# Redesigning a minibinder against a bacterial 5'-deoxynucleotidase

Target 5'-deoxynucleotidase: MEISELLPLLHTIEQLKNTTRHSWTSAGRHESVAEHSWRLALMTYFVRDEFPQANGERLLLLSLTHDLGEIFTGDIPAFVKTDTDRDQEQLRLETWLISLPESIRYPLRSLFDEMEKQETLEARIVKALDRIEALLQHNEADLSTWLSLEYELNLTYGQKEAACSSYLLRLREAVRQETLEKIKAGTRSQPNLKE

Starting minibinder: GRRRRRRRQEAVIRILKEVEAGLEEYKKNPEKFAEYVEDILEEYGLAEDFREFVKENRDKVKKAGGHSLIAIPVIKIVRKALDEE

Here is the predicted structure of the unmutated complex.
């Protein structure tokens, strides 16, 4: 990798720190896609012993790279993202990949294709944890940041993807119980609405 | 050579940007979007595989949201065009 090729790449991916998600930290800061990808990668490391047949390096690479395309689409919440938005993201990502040095173009394309196809164990694990990470972040955010539709969506989101593993199903269910307790606690803190 | 490879890269990037622009313009008309994409690909001699895709998926392409089925085959076509030289 020539330094003259590396620096533009690093400047481009810096934008993932500025690309926000429809989620907030426990301190009320708008979450970046970079932060989400970082925690997702750590989650794959923490649970690696539950998946001895999965390639740990591949889990980390898929996690860190899976949302790089969001540099080009901006913040589109999952519940309003259309098929047109997904196509636009794919086209912009392909345009960027074609502009990259050959030494990284095909390896990076391979990671994106693997995540898109959802055929490998690693891609399925990362997708499931990706959805669980999002639910965790919503649970950690103040309840006032939730939209009304998220009260139901956060109870069902990611359940299908977690079914690839009994461990991930149990993890997802534990996170769902935290969601229910958060909603219940929010109801108790507003007694005037009930009485 | 290198110059020919660079010209193909530029053509493919142009195709992808023009197809992307059509997503917004034809957002509510998937049949016109498919025609628009075919016209772009024909300009570069790449429309045959796309016509076959549209023919094989006719009912899906005509429905609302059917234009979402078009980006993937376009990406496959341009990848093939880059790799064949």
């Amino acid at each position: 990798m020539e330094i003259s090729e590396l620096l533009p790449l690093l400047h481009t991916i810096e934008q993932l720190k500025n690309t926000t998600r429809h989620s907030w930290t426990s301190a009320g800061r708008h979450e970046s896609v970079a932060e989400h990808s970082w925690r997702l990668a750590l989650m794959t490391y923490f649970v690696r012993d539950e998946f001895p047949q999965a390639n740990g390096e591949r889990l980390l690479l898929l996690s860190l790279t899976h949302d790089l395309g969001e540099i080009f689409t901006g913040d589109i919440p999952a519940f309003v993202k259309t098929d047109t938005d997904r196509d636009q993201e794919q086209l912009r990502l392909e345009t960027w990949l074609i502009s990259l040095p050959e030494s990284i173009r095909y390896p990076l394309r391979s990671l994106f294709d693997e995540m898109e196809k959802q055929e490998t164990l690693e891609a399925r694990i990362v997708k499931a944890l990706d959805r669980i990470e999002a639910l965790l972040q919503h649970n950690e955010a103040d309840l006032s940041t939730w939209l009304s539709l998220e009260y139901e969506l956060n109870l069902t989101y990611g359940q299908k993807e977690a079914a690839c593993s009994s461990y991930l199903l149990r993890l997802r269910e534990a996170v769902r119980q935290e969601t229910l307790e958060k909603i219940k606690a929010g109801t108790r803190s507003q007694p005037n609405l009930k009485e | 050579g290198r110059r020919r490879r660079r010209r193909r890269q530029e053509a493919v990037i142009r195709i992808l940007k023009e197809v992307e622009a059509g997503l917004e313009e034809y957002k509510k008309n998937p049949e016109k979007f498919a025609e628009y994409v075919e016209d772009i690909l024909e300009e570069y001699g790449l429309a045959e595989d796309f016509r076959e895709f549209v023919k094989e998926n006719r009912d899906k392409v005509k429905k609302a949201g059917g234009h979402s089925l078009i980006a993937i085959p376009v990406i496959k076509i341009v990848r093939k065009a880059l790799d064949e030289e």

All structures and outcomes here reflect a prediction model's view of the interface, not laboratory measurements.

## 1. H67D+S68I

The starting binder is the first parent. In its helix 4, His67 grazes target Asp87, while Ser68 touches target Asp83 and hydrogen-bonds to Asp87 through the backbone. How does H67D+S68I fare?

Predicted affinity is far lower, and the design cannot be placed reliably on the target. An added acid and a branched hydrophobe may both suit this acidic patch poorly.

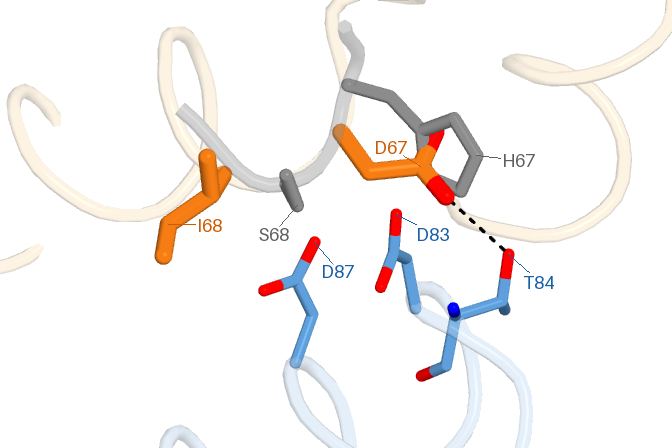
H67D+S68I near target Asp83, Thr84 and Asp87, with old side chains gray, new ones orange and target residues blue. Only one of the repeated predictions is pictured each time, with dashes for its possible hydrogen bonds; the text goes by what most predictions agree on, which may be fewer bonds.

## 2. L16A+S68K

Leu16, in binder helix 1, rests against target Glu94 and Thr95, and Ser68 faces the two target aspartates. What does L16A+S68K do?

It is predicted to weaken binding greatly, leaving no dependable binding mode. Lysine seems a natural partner for acids, but it may crowd the site, or alanine may give up too much of leucine's surface.

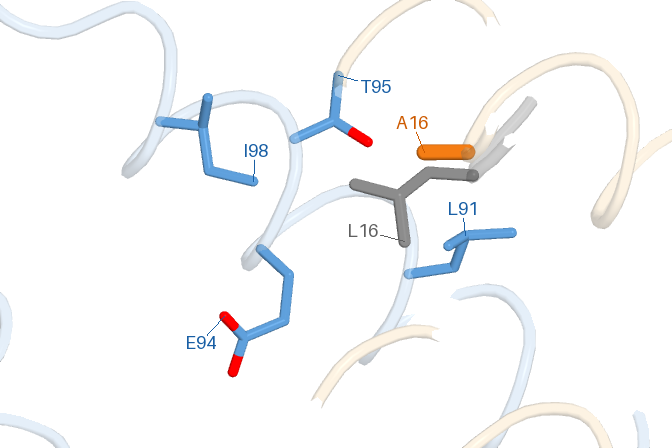
L16A among target Leu91, Glu94, Thr95 and Ile98.

## 3. L16H+I75R

Binder Leu16 and Ile75 (helix 4) both contact target Glu94, and Ile75 also meets Gln90 and Leu91. What follows from L16H+I75R?

Predicted affinity drops sharply, and the binder's position becomes uncertain. Burying polar groups where two hydrophobes sat is probably costly, even beside a glutamate.

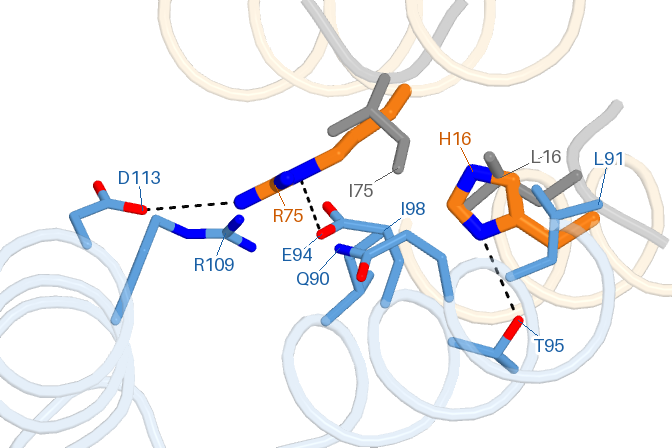
L16H+I75R with target residues including Gln90, Leu91, Glu94 and Thr95.

## 4. I13F+R79N

Ile13, in binder helix 1, lies on target Thr95 and Ile98. Arg79, in helix 4, forms salt bridges with target Glu94 and Asp113, close to the like-charged Arg109. How does I13F+R79N compare?

Binding is predicted to be much weaker, with no trustworthy complex. Neutral asparagine cannot keep the salt bridges, and phenylalanine may fit badly; either could be responsible.

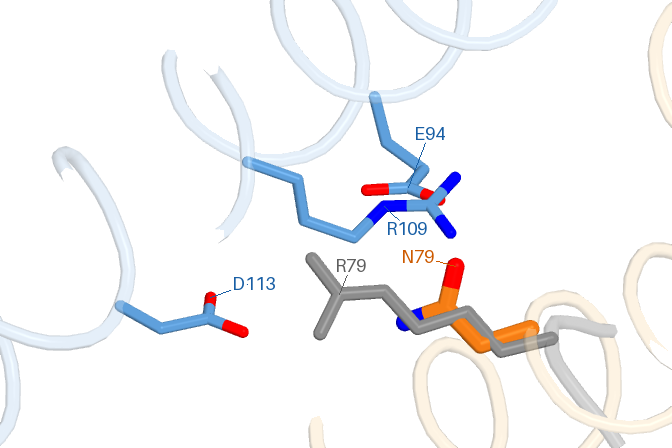
R79N overlaid on the parent's pose, near target Glu94, Arg109 and Asp113.

## 5. L16F+S68E

Binder Leu16 touches target Glu94 and Thr95, and Ser68 sits by target Asp83 and Asp87. What is the effect of L16F+S68E?

The pair is predicted to weaken binding. Phe16 contacts target Leu91, Glu94 and Ile98, while Glu68 keeps the backbone hydrogen bond but brings negative charge near target Asp83. Binder Arg79 loses its bridge to Asp113, and binder Leu82 leaves Ile98, suggesting that bulk or repulsion shifts helix 4.

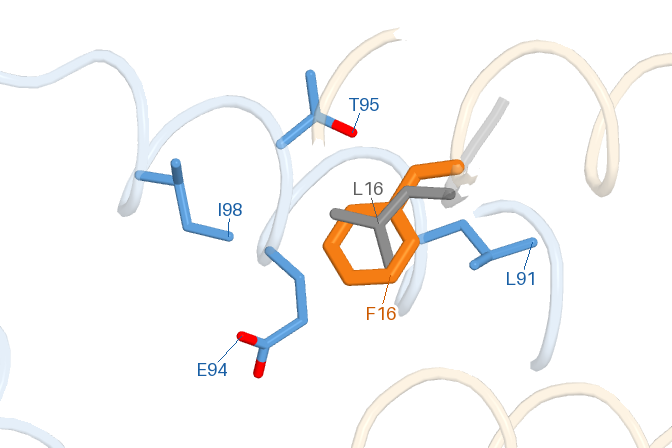
L16F among target Leu91, Glu94, Thr95 and Ile98.

## 6. A71T+D83F

In binder helix 4, Ala71 nestles against target Asp87 and Leu91, and the binder's own Asp83 hydrogen-bonds to target Tyr106. Where does A71T+D83F land?

Predicted affinity is essentially unchanged, so the parent stays. Thr71 touches only Asp87, and Phe83 finds no lasting partner. Binder Ser68 gains a hydrogen bond to Asp87 while Arg79 loses its Asp113 bridge, so gains and losses may cancel.

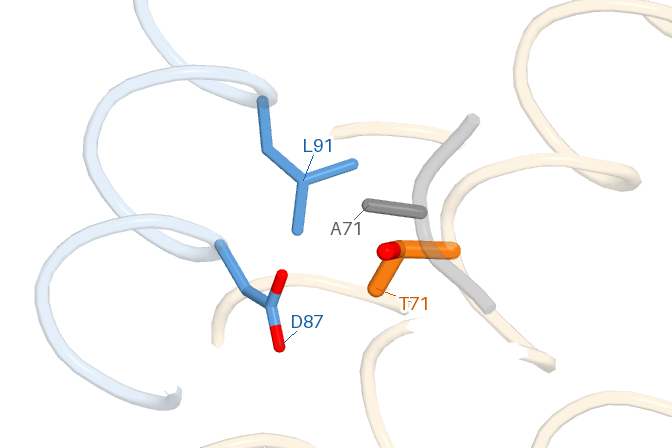
A71T beside target Asp87 and Leu91.

## 7. V12G+E20D

In binder helix 1, Val12 only brushes target Ile98. Glu20 lies against target Gln88, Leu91 and Arg92, forming a salt bridge with the arginine. What does V12G+E20D bring?

It is predicted to strengthen binding and becomes the parent. Asp20 keeps the bridge and adds a hydrogen bond to Gln88, while Gly12 stays marginal. Binder Ile13 now reaches target Ser99, and binder Lys17 reaches Thr95. The smaller residues may let the helix settle differently, though their contributions cannot be separated.

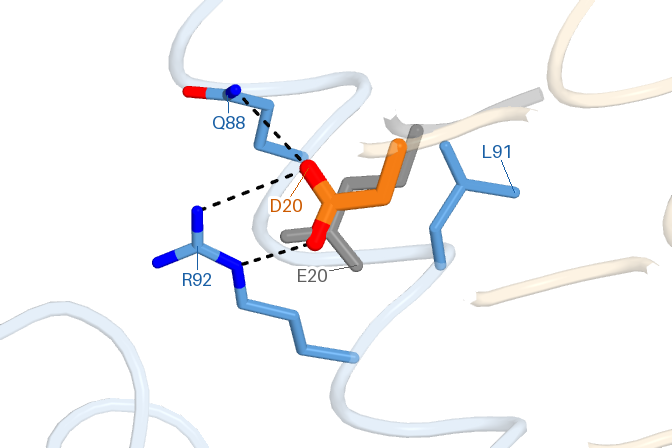
E20D beside target Gln88, Leu91 and Arg92.

## 8. Q9L+L16M

In the new parent's helix 1, Gln9 leans on target Ile98 and Leu16 on Glu94. How does Q9L+L16M do?

Predicted affinity falls steeply, and no reliable complex emerges. The contacts do not explain such a loss from mild-looking changes, although leucine's shape at 16 or polarity at 9 may matter.

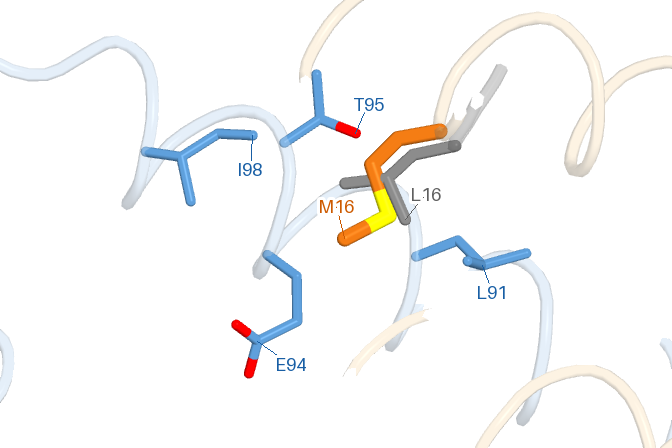
L16M among target Leu91, Glu94, Thr95 and Ile98.

## 9. L16W+E24N

Binder Leu16 contacts target Glu94, while Glu24, farther along helix 1, skims target Thr84 and Gln88. What happens with L16W+E24N?

The design is predicted to bind far more weakly, without a well-defined placement. Tryptophan may be too large here, but the lost charge at 24 could also contribute.

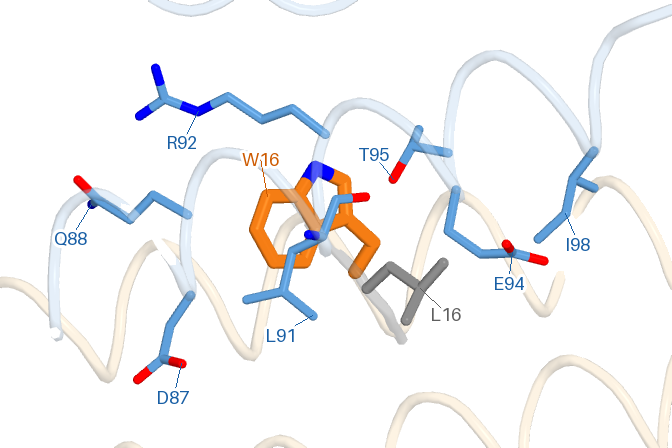
L16W overlaid on the parent's pose, with target residues including Leu91, Glu94, Thr95 and Ile98.

## 10. R5K+G12V+D20Q

Along binder helix 1, Arg5 pairs with Glu102 in a target loop, Gly12 grazes Ile98, and Asp20 bonds to Gln88 and Arg92. What does R5K+G12V+D20Q change?

Predicted affinity is lower. Lys5 preserves its salt bridge, Val12 contacts Ile98, and Gln20 hydrogen-bonds to Thr95 and, through the backbone, Gln88. However, the Arg92 bridge disappears and binder Ile13 leaves Thr95, losses that plausibly outweigh the gains.

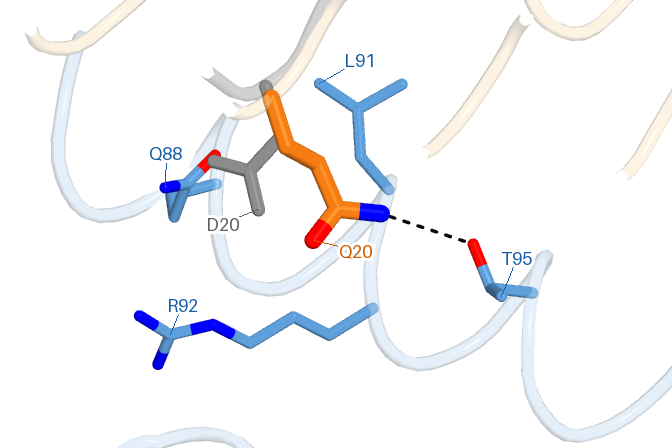
D20Q near target Gln88, Leu91, Arg92 and Thr95.

## 11. E24D+P73M

Binder Glu24 has only glancing contact with target Thr84 and Gln88, and Pro73 in helix 4 has no consistent target partner. How does E24D+P73M perform?

Predicted affinity rises, making this the parent. Asp24 hydrogen-bonds to Gln88, and binder Asp20 gains a backbone hydrogen bond to that same residue. The shorter acid may be better positioned. Met73 makes no lasting target contact, but replacing proline could steady helix 4.

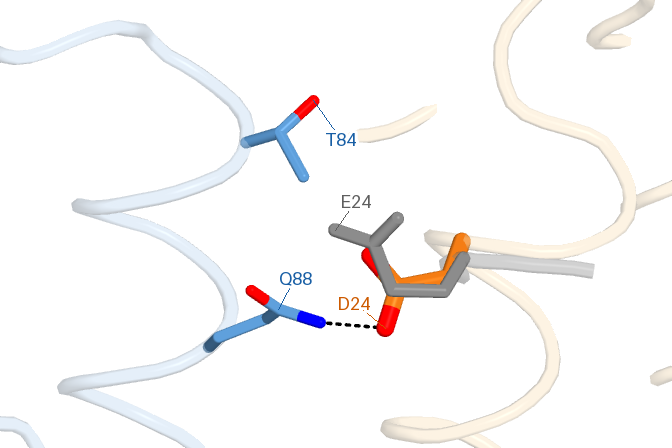
E24D beside target Thr84 and Gln88.

## 12. I13L+D20Y

Binder Ile13 covers target Thr95 and Ile98, and Asp20 bonds to Gln88 and Arg92. What results from I13L+D20Y?

Together they are predicted to weaken binding severely. Leu13 keeps both contacts and adds target Ser99. Tyr20 lies against Gln88, Leu91 and Arg92 without aspartate's hydrogen bonds or salt bridge, and binder Asp24 also loses its bond to Gln88. Dismantling this polar network is the likelier cause.

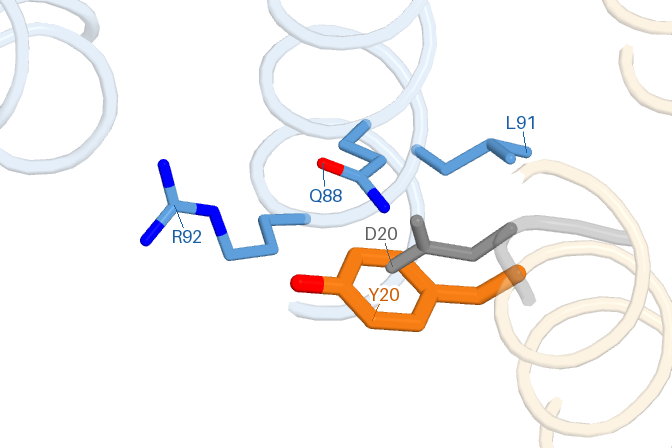
D20Y beside target Gln88, Leu91 and Arg92.

## 13. D24W+I75R

Binder Asp24 hydrogen-bonds to target Gln88, and Ile75 sits against Gln90, Leu91 and Glu94. What about D24W+I75R?

Predicted affinity is much lower, and the model cannot settle on a complex. Both designs containing Arg75 lose heavily, suggesting that charge suits this site poorly, though tryptophan also removes the acid that bonded Gln88.

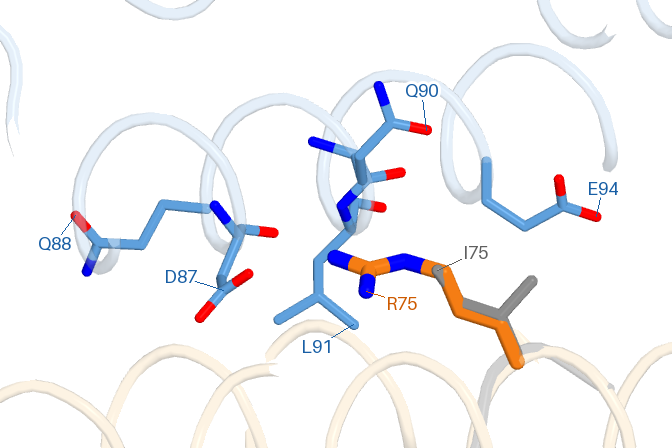
I75R overlaid on the parent's pose, with target residues including Gln90, Leu91 and Glu94.

## 14. I13A+L16A+R79A

Binder Ile13 and Leu16 span target Glu94, Thr95 and Ile98, while Arg79 bridges to Glu94 and Asp113. What does I13A+L16A+R79A do?

It is predicted to weaken binding drastically, with no credible placement. Alanine probably strips away both hydrophobic contact and charge pairing, although each position's share is unknown.

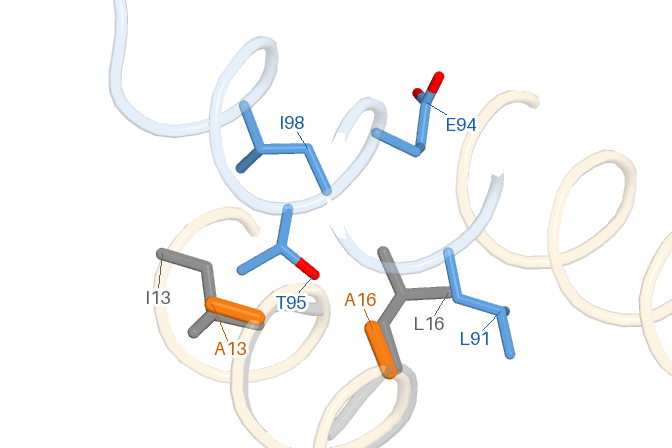
I13A+L16A overlaid on the parent's pose, near target Leu91, Glu94, Thr95 and Ile98.

## 15. Q9E+V19T+A64P

In binder helix 1, Gln9 touches target Ile98 and Val19 touches Leu91. Ala64, in a binder loop, has no regular target contact. How does Q9E+V19T+A64P compare?

This design is predicted to strengthen binding and replaces the parent. Glu9 stays on Ile98 and adds a salt bridge to target Arg105, despite nearby Glu102. Thr19 retains the Leu91 contact. The new bridge is a plausible reason, though Pro64, still without a target partner, might stiffen its loop.

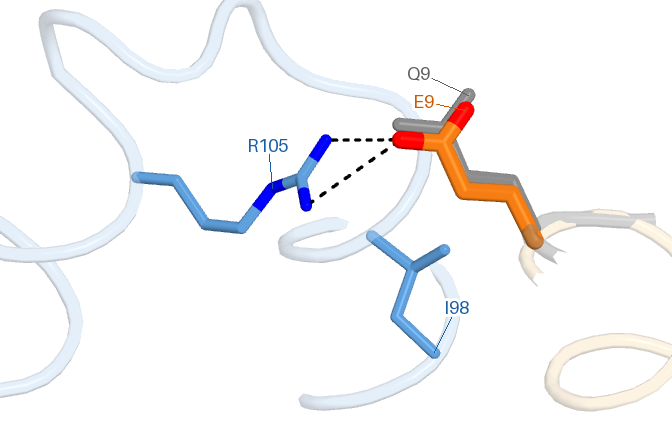
Q9E beside target Ile98 and Arg105.

## 16. D20G+S68T

Binder Asp20 engages target Gln88 and Arg92, and Ser68 hydrogen-bonds to Asp87. What is the effect of D20G+S68T?

Predicted affinity is far lower. Thr68 keeps its hydrogen bond and adds contact with Asp87, but Gly20 retains only the backbone bond to Gln88. Binder Arg5 also loses its bridge to Glu102. Removing the acid at 20 probably matters most, and glycine may loosen the helix.

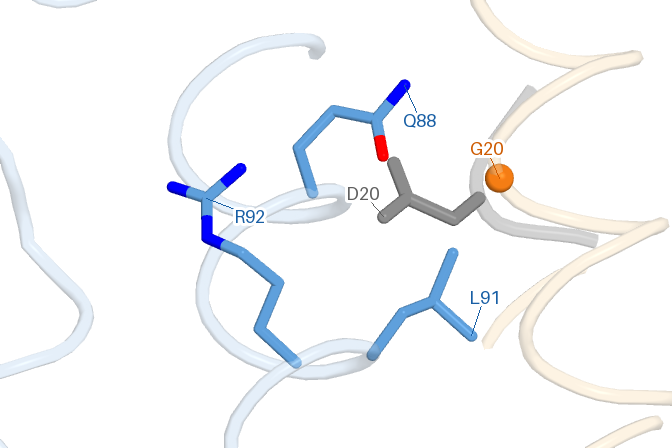
D20G near target Gln88, Leu91 and Arg92.

## What this target wants from a binder

Design 15 is the best overall, carrying Q9E+V12G+V19T+E20D+E24D+A64P+P73M. Its predicted affinity is far higher than the starting binder's, and its interface is modelled with confidence.

Final sequence: GRRRRRRREEAGIRILKETDAGLDEYKKNPEKFAEYVEDILEEYGLAEDFREFVKENRDKVKKPGGHSLIAIMVIKIVRKALDEE

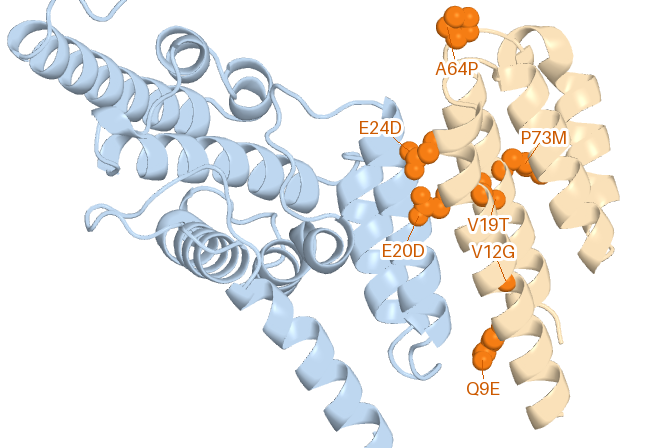
The final complex, with the target pale blue, the binder pale orange and side chains that differ from the start as orange spheres.

The predictions favor binder helices 1 and 4 lying along the target's Asp87 to Ile98 stretch, with aliphatic Ile13, Leu16 and Ile75 at the center. Around them, they favor matched polar partners: binder Asp20 for Gln88 and Arg92, Asp24 for Gln88, Glu9 for Arg105, Arg5 for Glu102, Arg79 for Glu94 and Asp113, and a small Ser68 for Asp87.

Because mutations always come in groups, each preference is an inference. With that caution, the predictions argue against replacing Leu16, putting arginine at 75, enlarging Ser68, or removing the charge at 20 or 79.